# Helical minibinders against subunit F of a vacuolar-type ATPase

The target is the F subunit of a vacuolar H+-transporting two-sector ATPase from Betaproteobacteria, possibly a single domain of it: MTGPVYIGDEISAAGWRLTGVRVSTPGPGRETEAFASARGRASLVLVSAAVAARIDAAALSTAAGALTPLMLVLPDPQGEVETPGLAGRLRTQLGLEG

The starting binder has 74 residues and three helices: STEELKELVKDMVRLAKKYIKARKKFGGSPFMEEVIVQLFEKIIKVLKKQGEDDLEKKLKKVKRDFLKEMLEDQ

Predicted structure:
């Protein structure tokens, strides 16, 4: 195994590359092939919501049931910029003026 | 297997450490931080279910240290 892989768009991939995550940005129709390849070589596979929607349902179901490699389908990044990140939520819970 | 779970934990720890380094240099990403926390939680749940107590304790500590780093860099 060669470490984590992110499968998604190039814009999101740039951030993941900085953390040492290998990236795959499949073109249309290549999503299931890229997913299968990543699962053969990674301990951890991160899949964008958009790519996951285009992967064969059977392949996703098999991956969801497997212990390793671990799969996480990422939430849609649109919209979460409007809310504080995890650190912000923790500060709110812990430090609260209210 | 235990060896596969050890590799998963090793990869998760490396990812978290590299993110902290990148965050100091380029700024934080709330989206990536949320994903990293979800990864910690998912892996810890797997380790607990598989009875990997030592790996579970190790990863819980790494998660706590990660969260402290996210709060301290405010």

The site is largely hydrophobic. The target's strands supply L44, L46, L70, L72 and L74, and a helix adds G15, W16, L18 and T19. Loops contribute P4, S43, L67, T68, P75 and P77. The binder meets this surface mainly with its first two helices.

Every complex here is a model, and every binding outcome is a prediction drawn from it. Each variant is built on and compared with the best design so far, called the incumbent. Edits always refer to binder residues.

## A22->V, F31->Y, E34->D and V35->I

These edits are together expected to help, and the variant becomes the incumbent. In helix 1, V22 rests against the target's L18, which alanine hardly reached. In helix 2, Y31 keeps a ring against the target's P75 and P77 and adds a hydrogen bond to the P75 backbone, while I35 puts a larger side chain on W16 and L74. D34 gives up a salt bridge to the target's R89. Fuller packing and the new bond plausibly outweigh that loss.

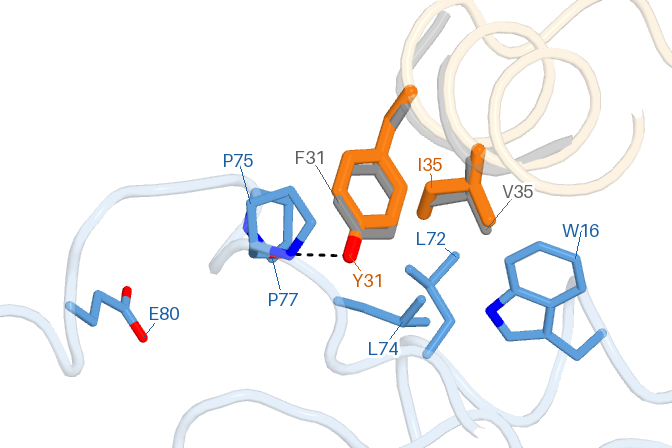
F31->Y and V35->I near the target's W16, L74, P75 and P77, with old side chains gray, new ones orange and target residues blue. Here and below, any dashes link polar atoms that lie close in one sampled model; some don't hold up in repeat predictions, and the text doesn't count them.

## L15->T, F26->L, I36->L and V46->I

This set is predicted to be neutral, and the incumbent stays. The smaller T15 loosens its hold on the target's T19. Positions 26 and 36 only graze the target before and after, and I46 meets the target's L67 as valine did. Such modest changes in contact fit the flat result.

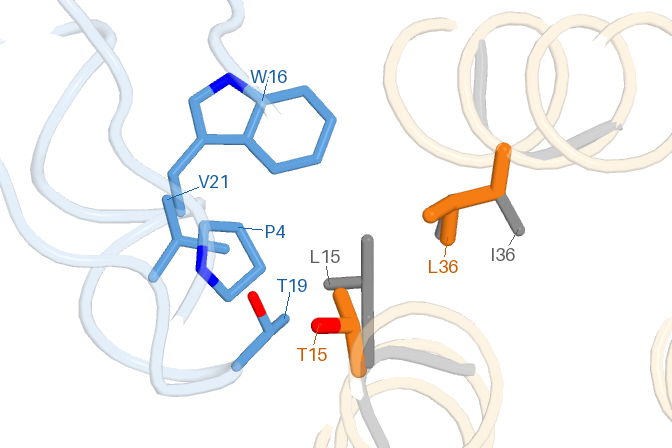
L15->T and I36->L near the target's P4, W16, T19 and V21, with the old binder overlaid on the new pose.

## E4->Q, L8->I, K18->E and Y31->L

The modelled interface deteriorates, so the edits are dropped. Q4 and E18 preserve their predecessors' contacts, but I8 trades the target's L70 for L44 and T68. L31 retains the target's P77 while losing both packing and hydrogen bonding at P75. Leucine has neither a flat ring nor a hydroxyl, which makes it a likely contributor.

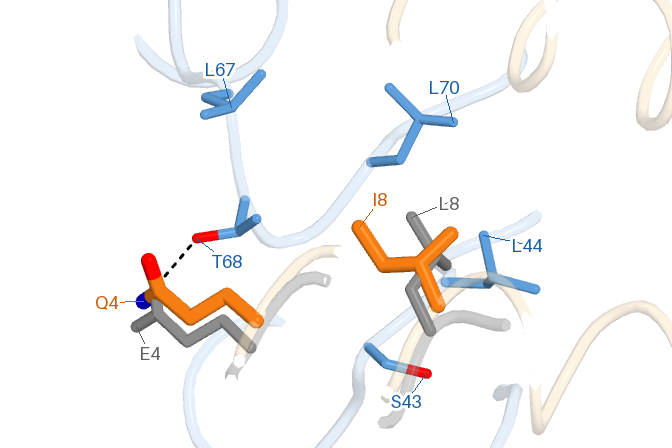
L8->I and E4->Q beside the target's S43, L44, T68 and L70.

## E4->D, E7->D, Y31->L and I43->N

This combination is expected to hurt badly and is rejected. The shorter D4 loses the hydrogen bond to the target's T68, and L31 scarcely reaches P77. N43 replaces an isoleucine that lay on the target's L70, bringing a polar amide to a hydrophobic strand. Position 7 has no steady contact either way. The binder shifts, probably because several supports weaken at once.

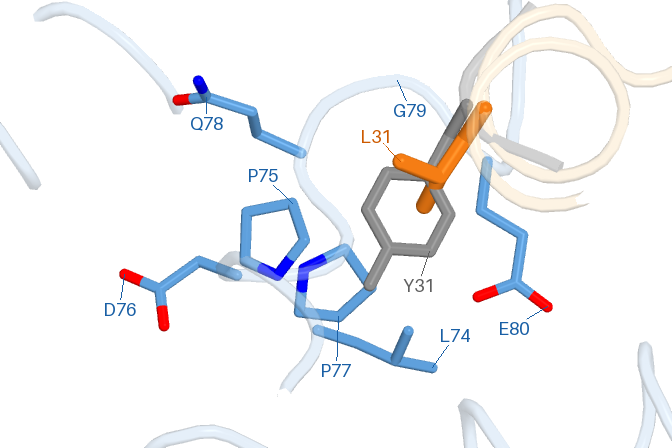
Y31->L beside the target's L74, P75 and P77.

## E7->L, I35->T, Q38->Y and Q50->E

The prediction is deleterious, and the incumbent stands. L7 gains packing on the target's S43 and Y38 on L72, while E50 stays on the target's L67. T35 still touches W16 and L74 of the target, but with less carbon and a hydroxyl that may be costly to bury there.

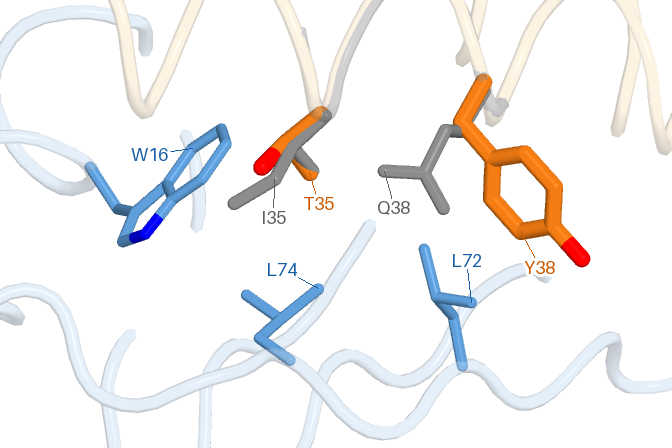
I35->T and Q38->Y near the target's W16, L72 and L74, with the old binder overlaid on the new pose.

## L8->F, L15->F, V22->A and M32->E

The modelled interface deteriorates sharply, and nothing is kept. The binder adopts a different pose: position 8 moves from the target's S43 and L70 to L74 and P75, F15 lands on the strands, and A22 leaves the target's L18. E32 abandons G15 and W16 to bond with the target's S43. Two bulky rings and a charge on the hydrophobic face may be incompatible with the earlier fit.

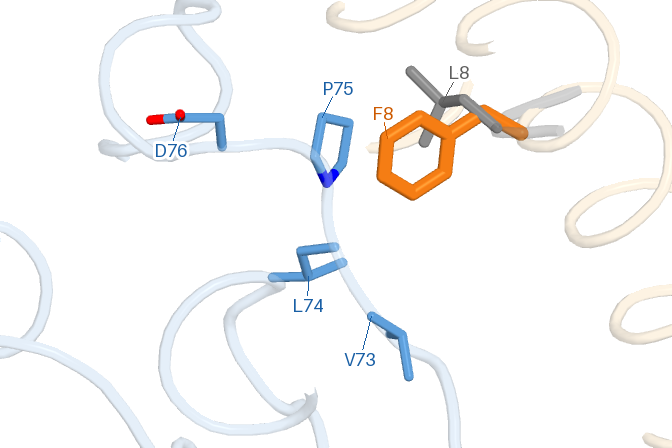
L8->F near the target's L74 and P75, with the old binder overlaid on the new pose.

## E4->F and D11->Y

These two helix 1 edits are expected to hurt and are discarded. F4 touches the target's M1 and L67, and Y11 covers T2, G3 and P4, but the hydrogen bonds to T68 and S43 disappear. The pose shifts, and the binder's K42 and I43 leave the target's L70. Aromatic bulk at this edge seems to disturb packing elsewhere.

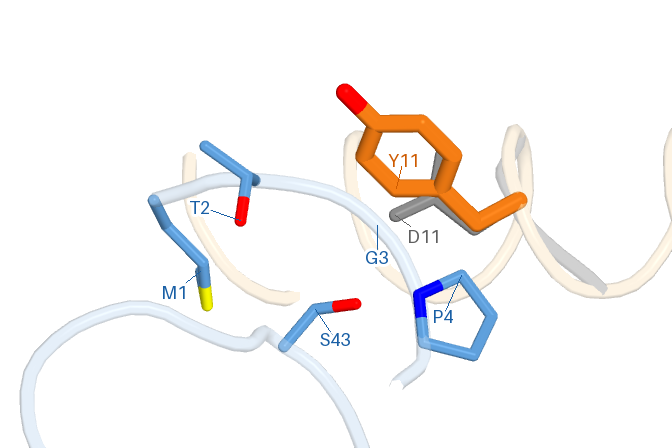
D11->Y near the target's T2, G3, P4 and S43, with the old binder overlaid on the new pose.

## E4->Q, E7->Q, M32->W and V46->L

The variant is predicted to bind less well and is set aside. W32 keeps methionine's contacts with the target's G15 and W16 and extends to T19, which the binder's L15 no longer touches. Q4 loses the bond to the target's T68, Q7 makes little contact, and L46 stays on the target's L67. The rigid indole may fit less well than flexible methionine.

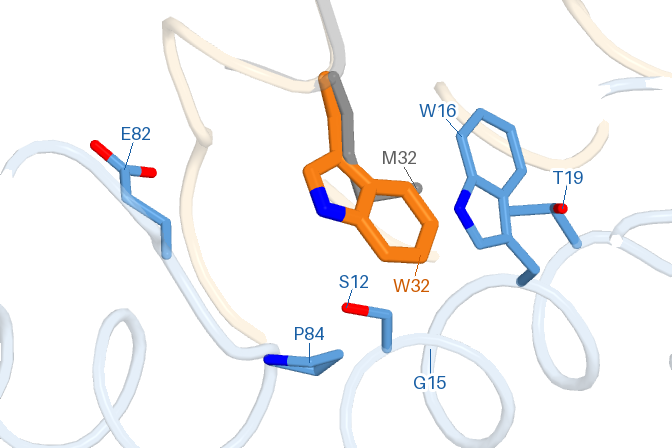
M32->W near the target's G15, W16 and T19, with the old binder overlaid on the new pose.

## E4->K and Q38->E

The modelled interface improves, and this pair enters the incumbent. K4 lies against the target's T68 without glutamate's hydrogen bond, so that bond appears dispensable. In helix 2, E38 settles onto the target's L72, as does the neighboring K42. Long charged side chains can pack through their carbon stems while their tips stay in water, which may explain the gain.

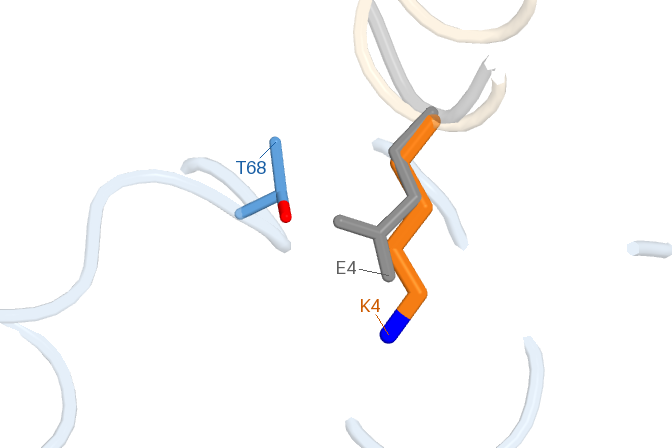
E4->K beside the target's T68.

## K18->N and L67->I

No real change is predicted, and neither edit is adopted. N18 keeps lysine's packing on the target's T19 and adds a hydrogen bond to its backbone. The binder's position 67, in helix 3, has no steady target contact. The new bond may merely replace bonds to water.

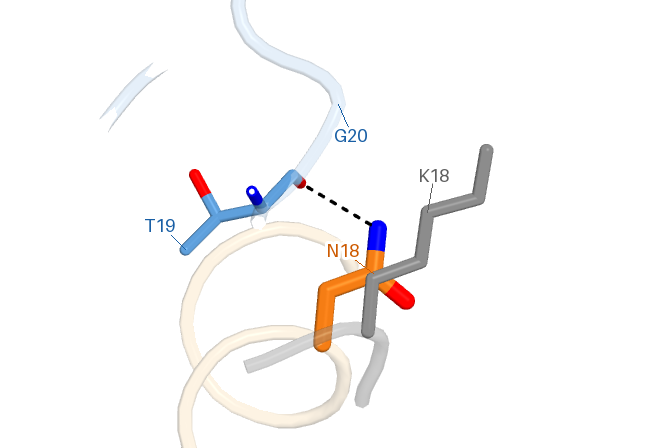
K18->N beside the target's T19 and G20.

## E7->G, K18->D, Y31->F and M32->Y

These edits are predicted to be strongly deleterious and are rejected. F31 keeps its packing on the target's prolines but cannot bond to the P75 backbone. Y32 gains a backbone bond to the target's S12 while remaining on G15 and W16, and D18 still meets the target's T19. G7 loses contact with the target's M1, and glycine may also destabilize helix 1.

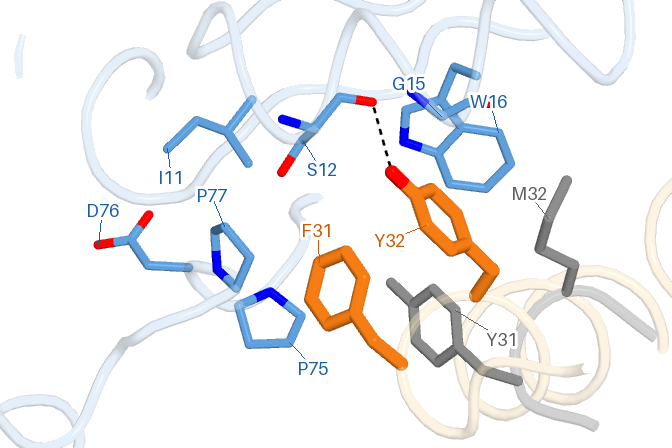
M32->Y and Y31->F near the target's S12, G15, W16, P75 and P77.

## L15->Y, K18->Q, Y19->T and K42->F

The set is expected to hurt severely, leaving the incumbent in place. Y15 spreads across the target's W16, T19 and V21 and bonds to T19, but the pose shifts. The binder's positions 18 and 19 lose most of their contact with that threonine, and F42 leaves the target's L70 and L72. One enlarged side chain may be displacing several useful neighbors.

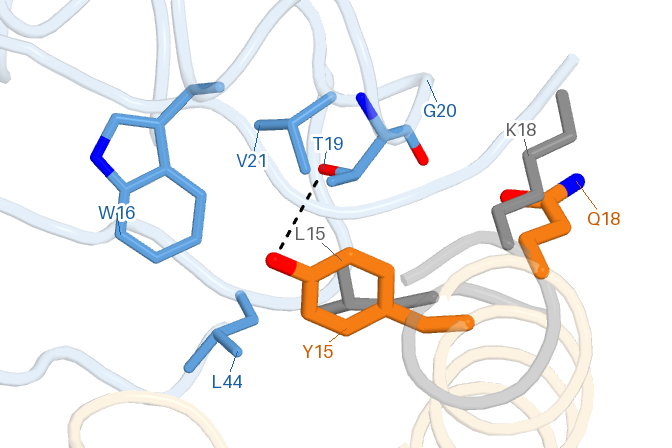
L15->Y and K18->Q near the target's W16, T19, G20 and V21.

## L8->T, D11->S, M32->I and K42->Y

The modelled interface deteriorates, and the variant is dropped. The binder takes a different pose, with T8 and S11 away from the target's S43 and I32 away from G15 and W16. Y42 finds the target's P75 and the stretch from V81 to P84. Shrinking positions 8 and 11 may remove contacts that set the orientation.

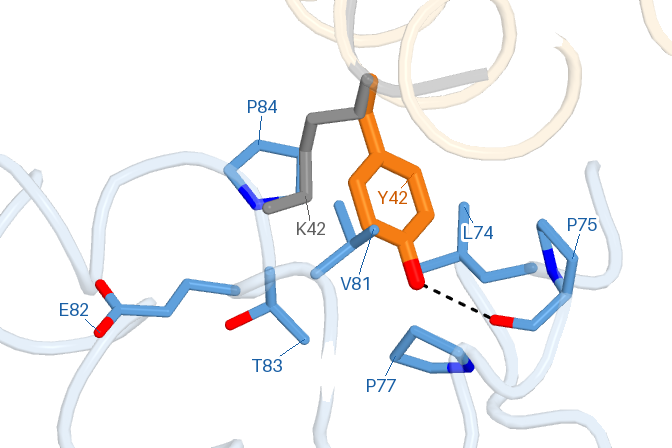
K42->Y near the target's P75 and V81 to P84, with the old binder overlaid on the new pose.

## V13->I and K18->N

Predicted binding is about level, so the incumbent remains. Position 13 has no steady contact with either side chain. N18 again bonds to the backbone of the target's T19, and again brings no evident benefit.

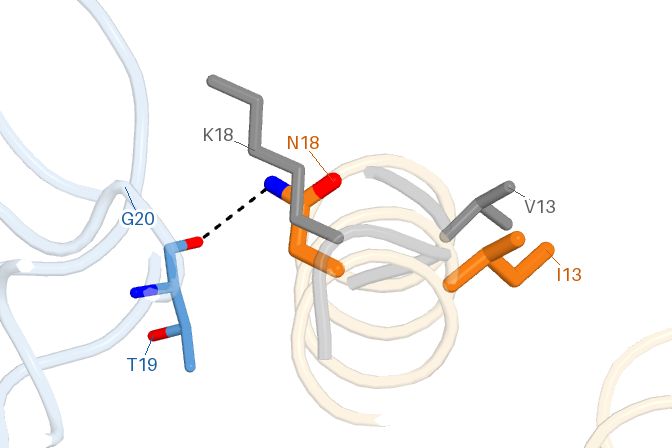
K18->N and V13->I, shown with the target's T19 and G20.

## K4->E and Y31->F

Restoring these two starting residues is expected to hurt, and K4 and Y31 are retained. E4 recovers its hydrogen bond to the target's T68, while F31 keeps the proline packing but loses the bond to P75. The tyrosine hydroxyl may matter more than the glutamate's bond, although the paired edits cannot separate its effect from that of lysine.

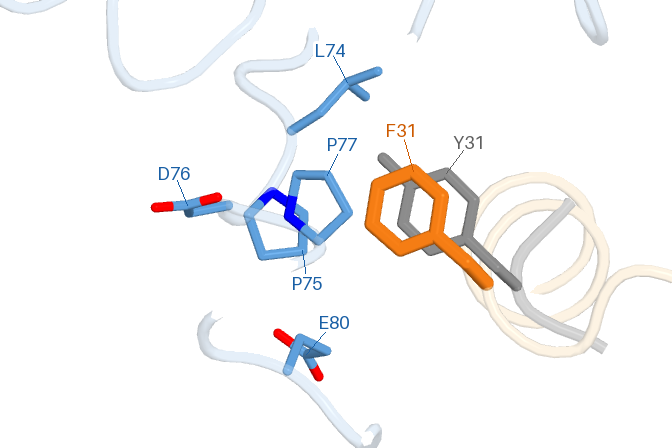
Y31->F beside the target's L74, P75 and P77.

## K18->N, V37->L, V46->I and D65->E

This group is predicted to be beneficial and is carried forward. N18 bonds to the backbone of the target's T19, and I46 packs against the target's L67, which valine only brushed in the incumbent. The binder's L15 also gains the target's W16, though D11 loses its bond to S43. L37 and E65 make no steady target contact, but both favor helices more than the residues they replace. K18->N and V46->I each appeared in neutral variants, so the credit belongs to the combination.

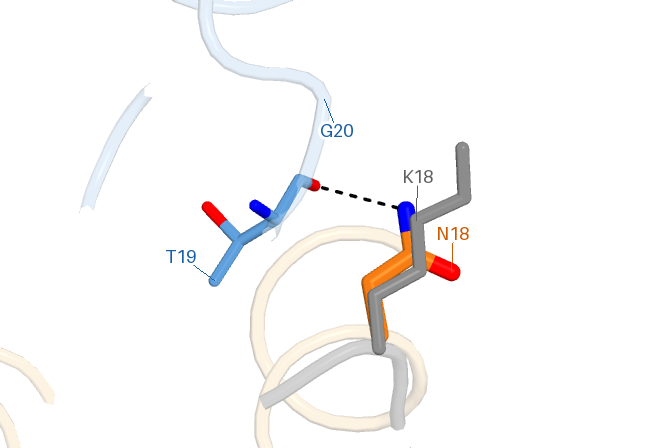
K18->N next to the target's T19 and G20.

## N18->L and I35->Q

The modelled interface deteriorates greatly, and both edits are rejected. The binder's L18 packs on the target's T19 but cannot hydrogen bond to it. Q35 still reaches the target's W16 and L74 and adds P75, yet places an amide against hydrophobic groups. As with threonine earlier, polarity at position 35 is a plausible cause.

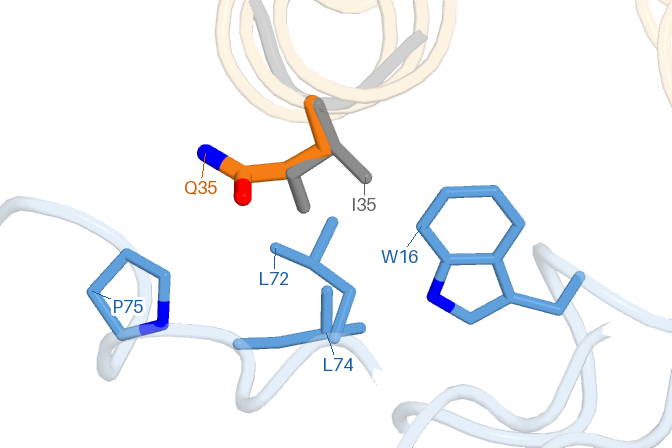
I35->Q among the target's W16, L72, L74 and P75.

## E7->D, Y31->D, M32->W and Q50->N

A large loss of binding is predicted, and the incumbent holds. D31 makes no steady contact, forfeiting the ring packing and backbone bond at the target's P75. The shorter N50 slips from the target's L67, while D7 changes little. W32 again extends to the target's T19, which apparently cannot make up for these losses.

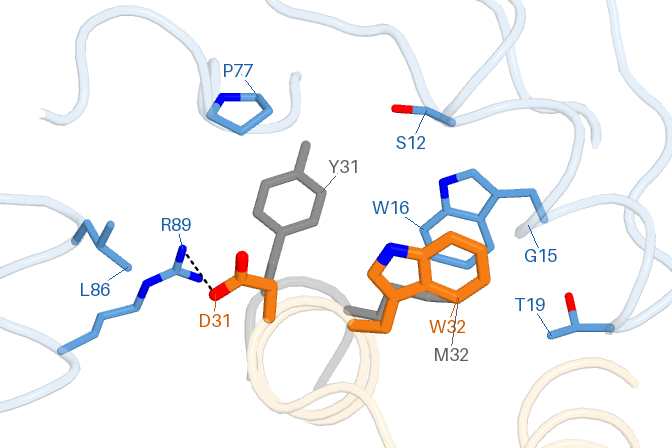
M32->W and Y31->D, shown with the target's G15, W16, T19 and P77.

## K4->R and L8->Y

The pair is expected to hurt considerably and is not kept. R4 packs on the target's T68 as lysine did. Y8 adds packing and bonds to the backbone of the target's L67, T68 and L70. Elsewhere, the binder's L15, L39 and Q50 lose the target's W16, L44 and L67, respectively. The larger ring may win local contacts at the expense of the overall fit.

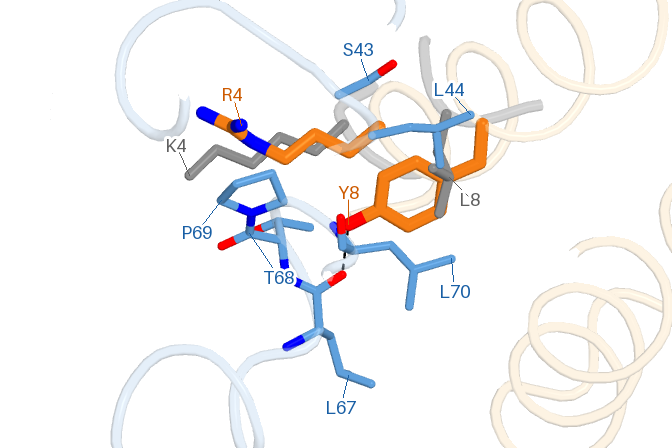
L8->Y and K4->R near the target's S43, L67, T68 and L70.

## The resulting design

The best design is the incumbent formed by adding K18->N, V37->L, V46->I and D65->E: STEKLKELVKDMVRLAKNYIKVRKKFGGSPYMEDIILELFEKIIKILKKQGEDDLEKKLKKVKREFLKEMLEDQ

It also carries E4->K, A22->V, F31->Y, E34->D, V35->I and Q38->E. It is predicted to bind far better than the starting design, with a confidently modelled interface.

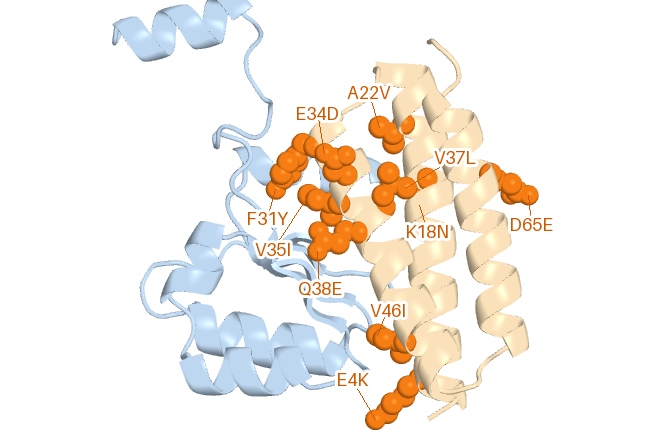
The whole final complex, with the target pale blue, the binder pale orange and side chains that differ from the start as orange spheres.

## What this target wants from a binder

The predictions favor a hydrophobic face of medium-sized side chains. On helix 2, M32 covers the target's G15 and W16, I35 meets W16 and L74, L39 lies on L44, L46 and L72, I43 on L70, and I46 on L67. On helix 1, L8 meets the target's S43 and L70, L15 meets W16, and V22 meets L18 and T19.

Position 31 appears to suit tyrosine, with a ring for the target's prolines and a hydroxyl for the P75 backbone. Around the rim, the favored design places K4 on the target's T68, D11 on G3 and P4, N18 and Y19 on T19, E38 and K42 on L72, and Q50 on L67.

The predictions disfavor variants with polar residues at 35 or 43, aromatic rings at 8, 11, 15, 32 or 42, or any tested replacement of Y31. These preferences are inferred from grouped edits. Extra contacts or hydrogen bonds at one position repeatedly fail to improve predicted binding when the surrounding fit is lost.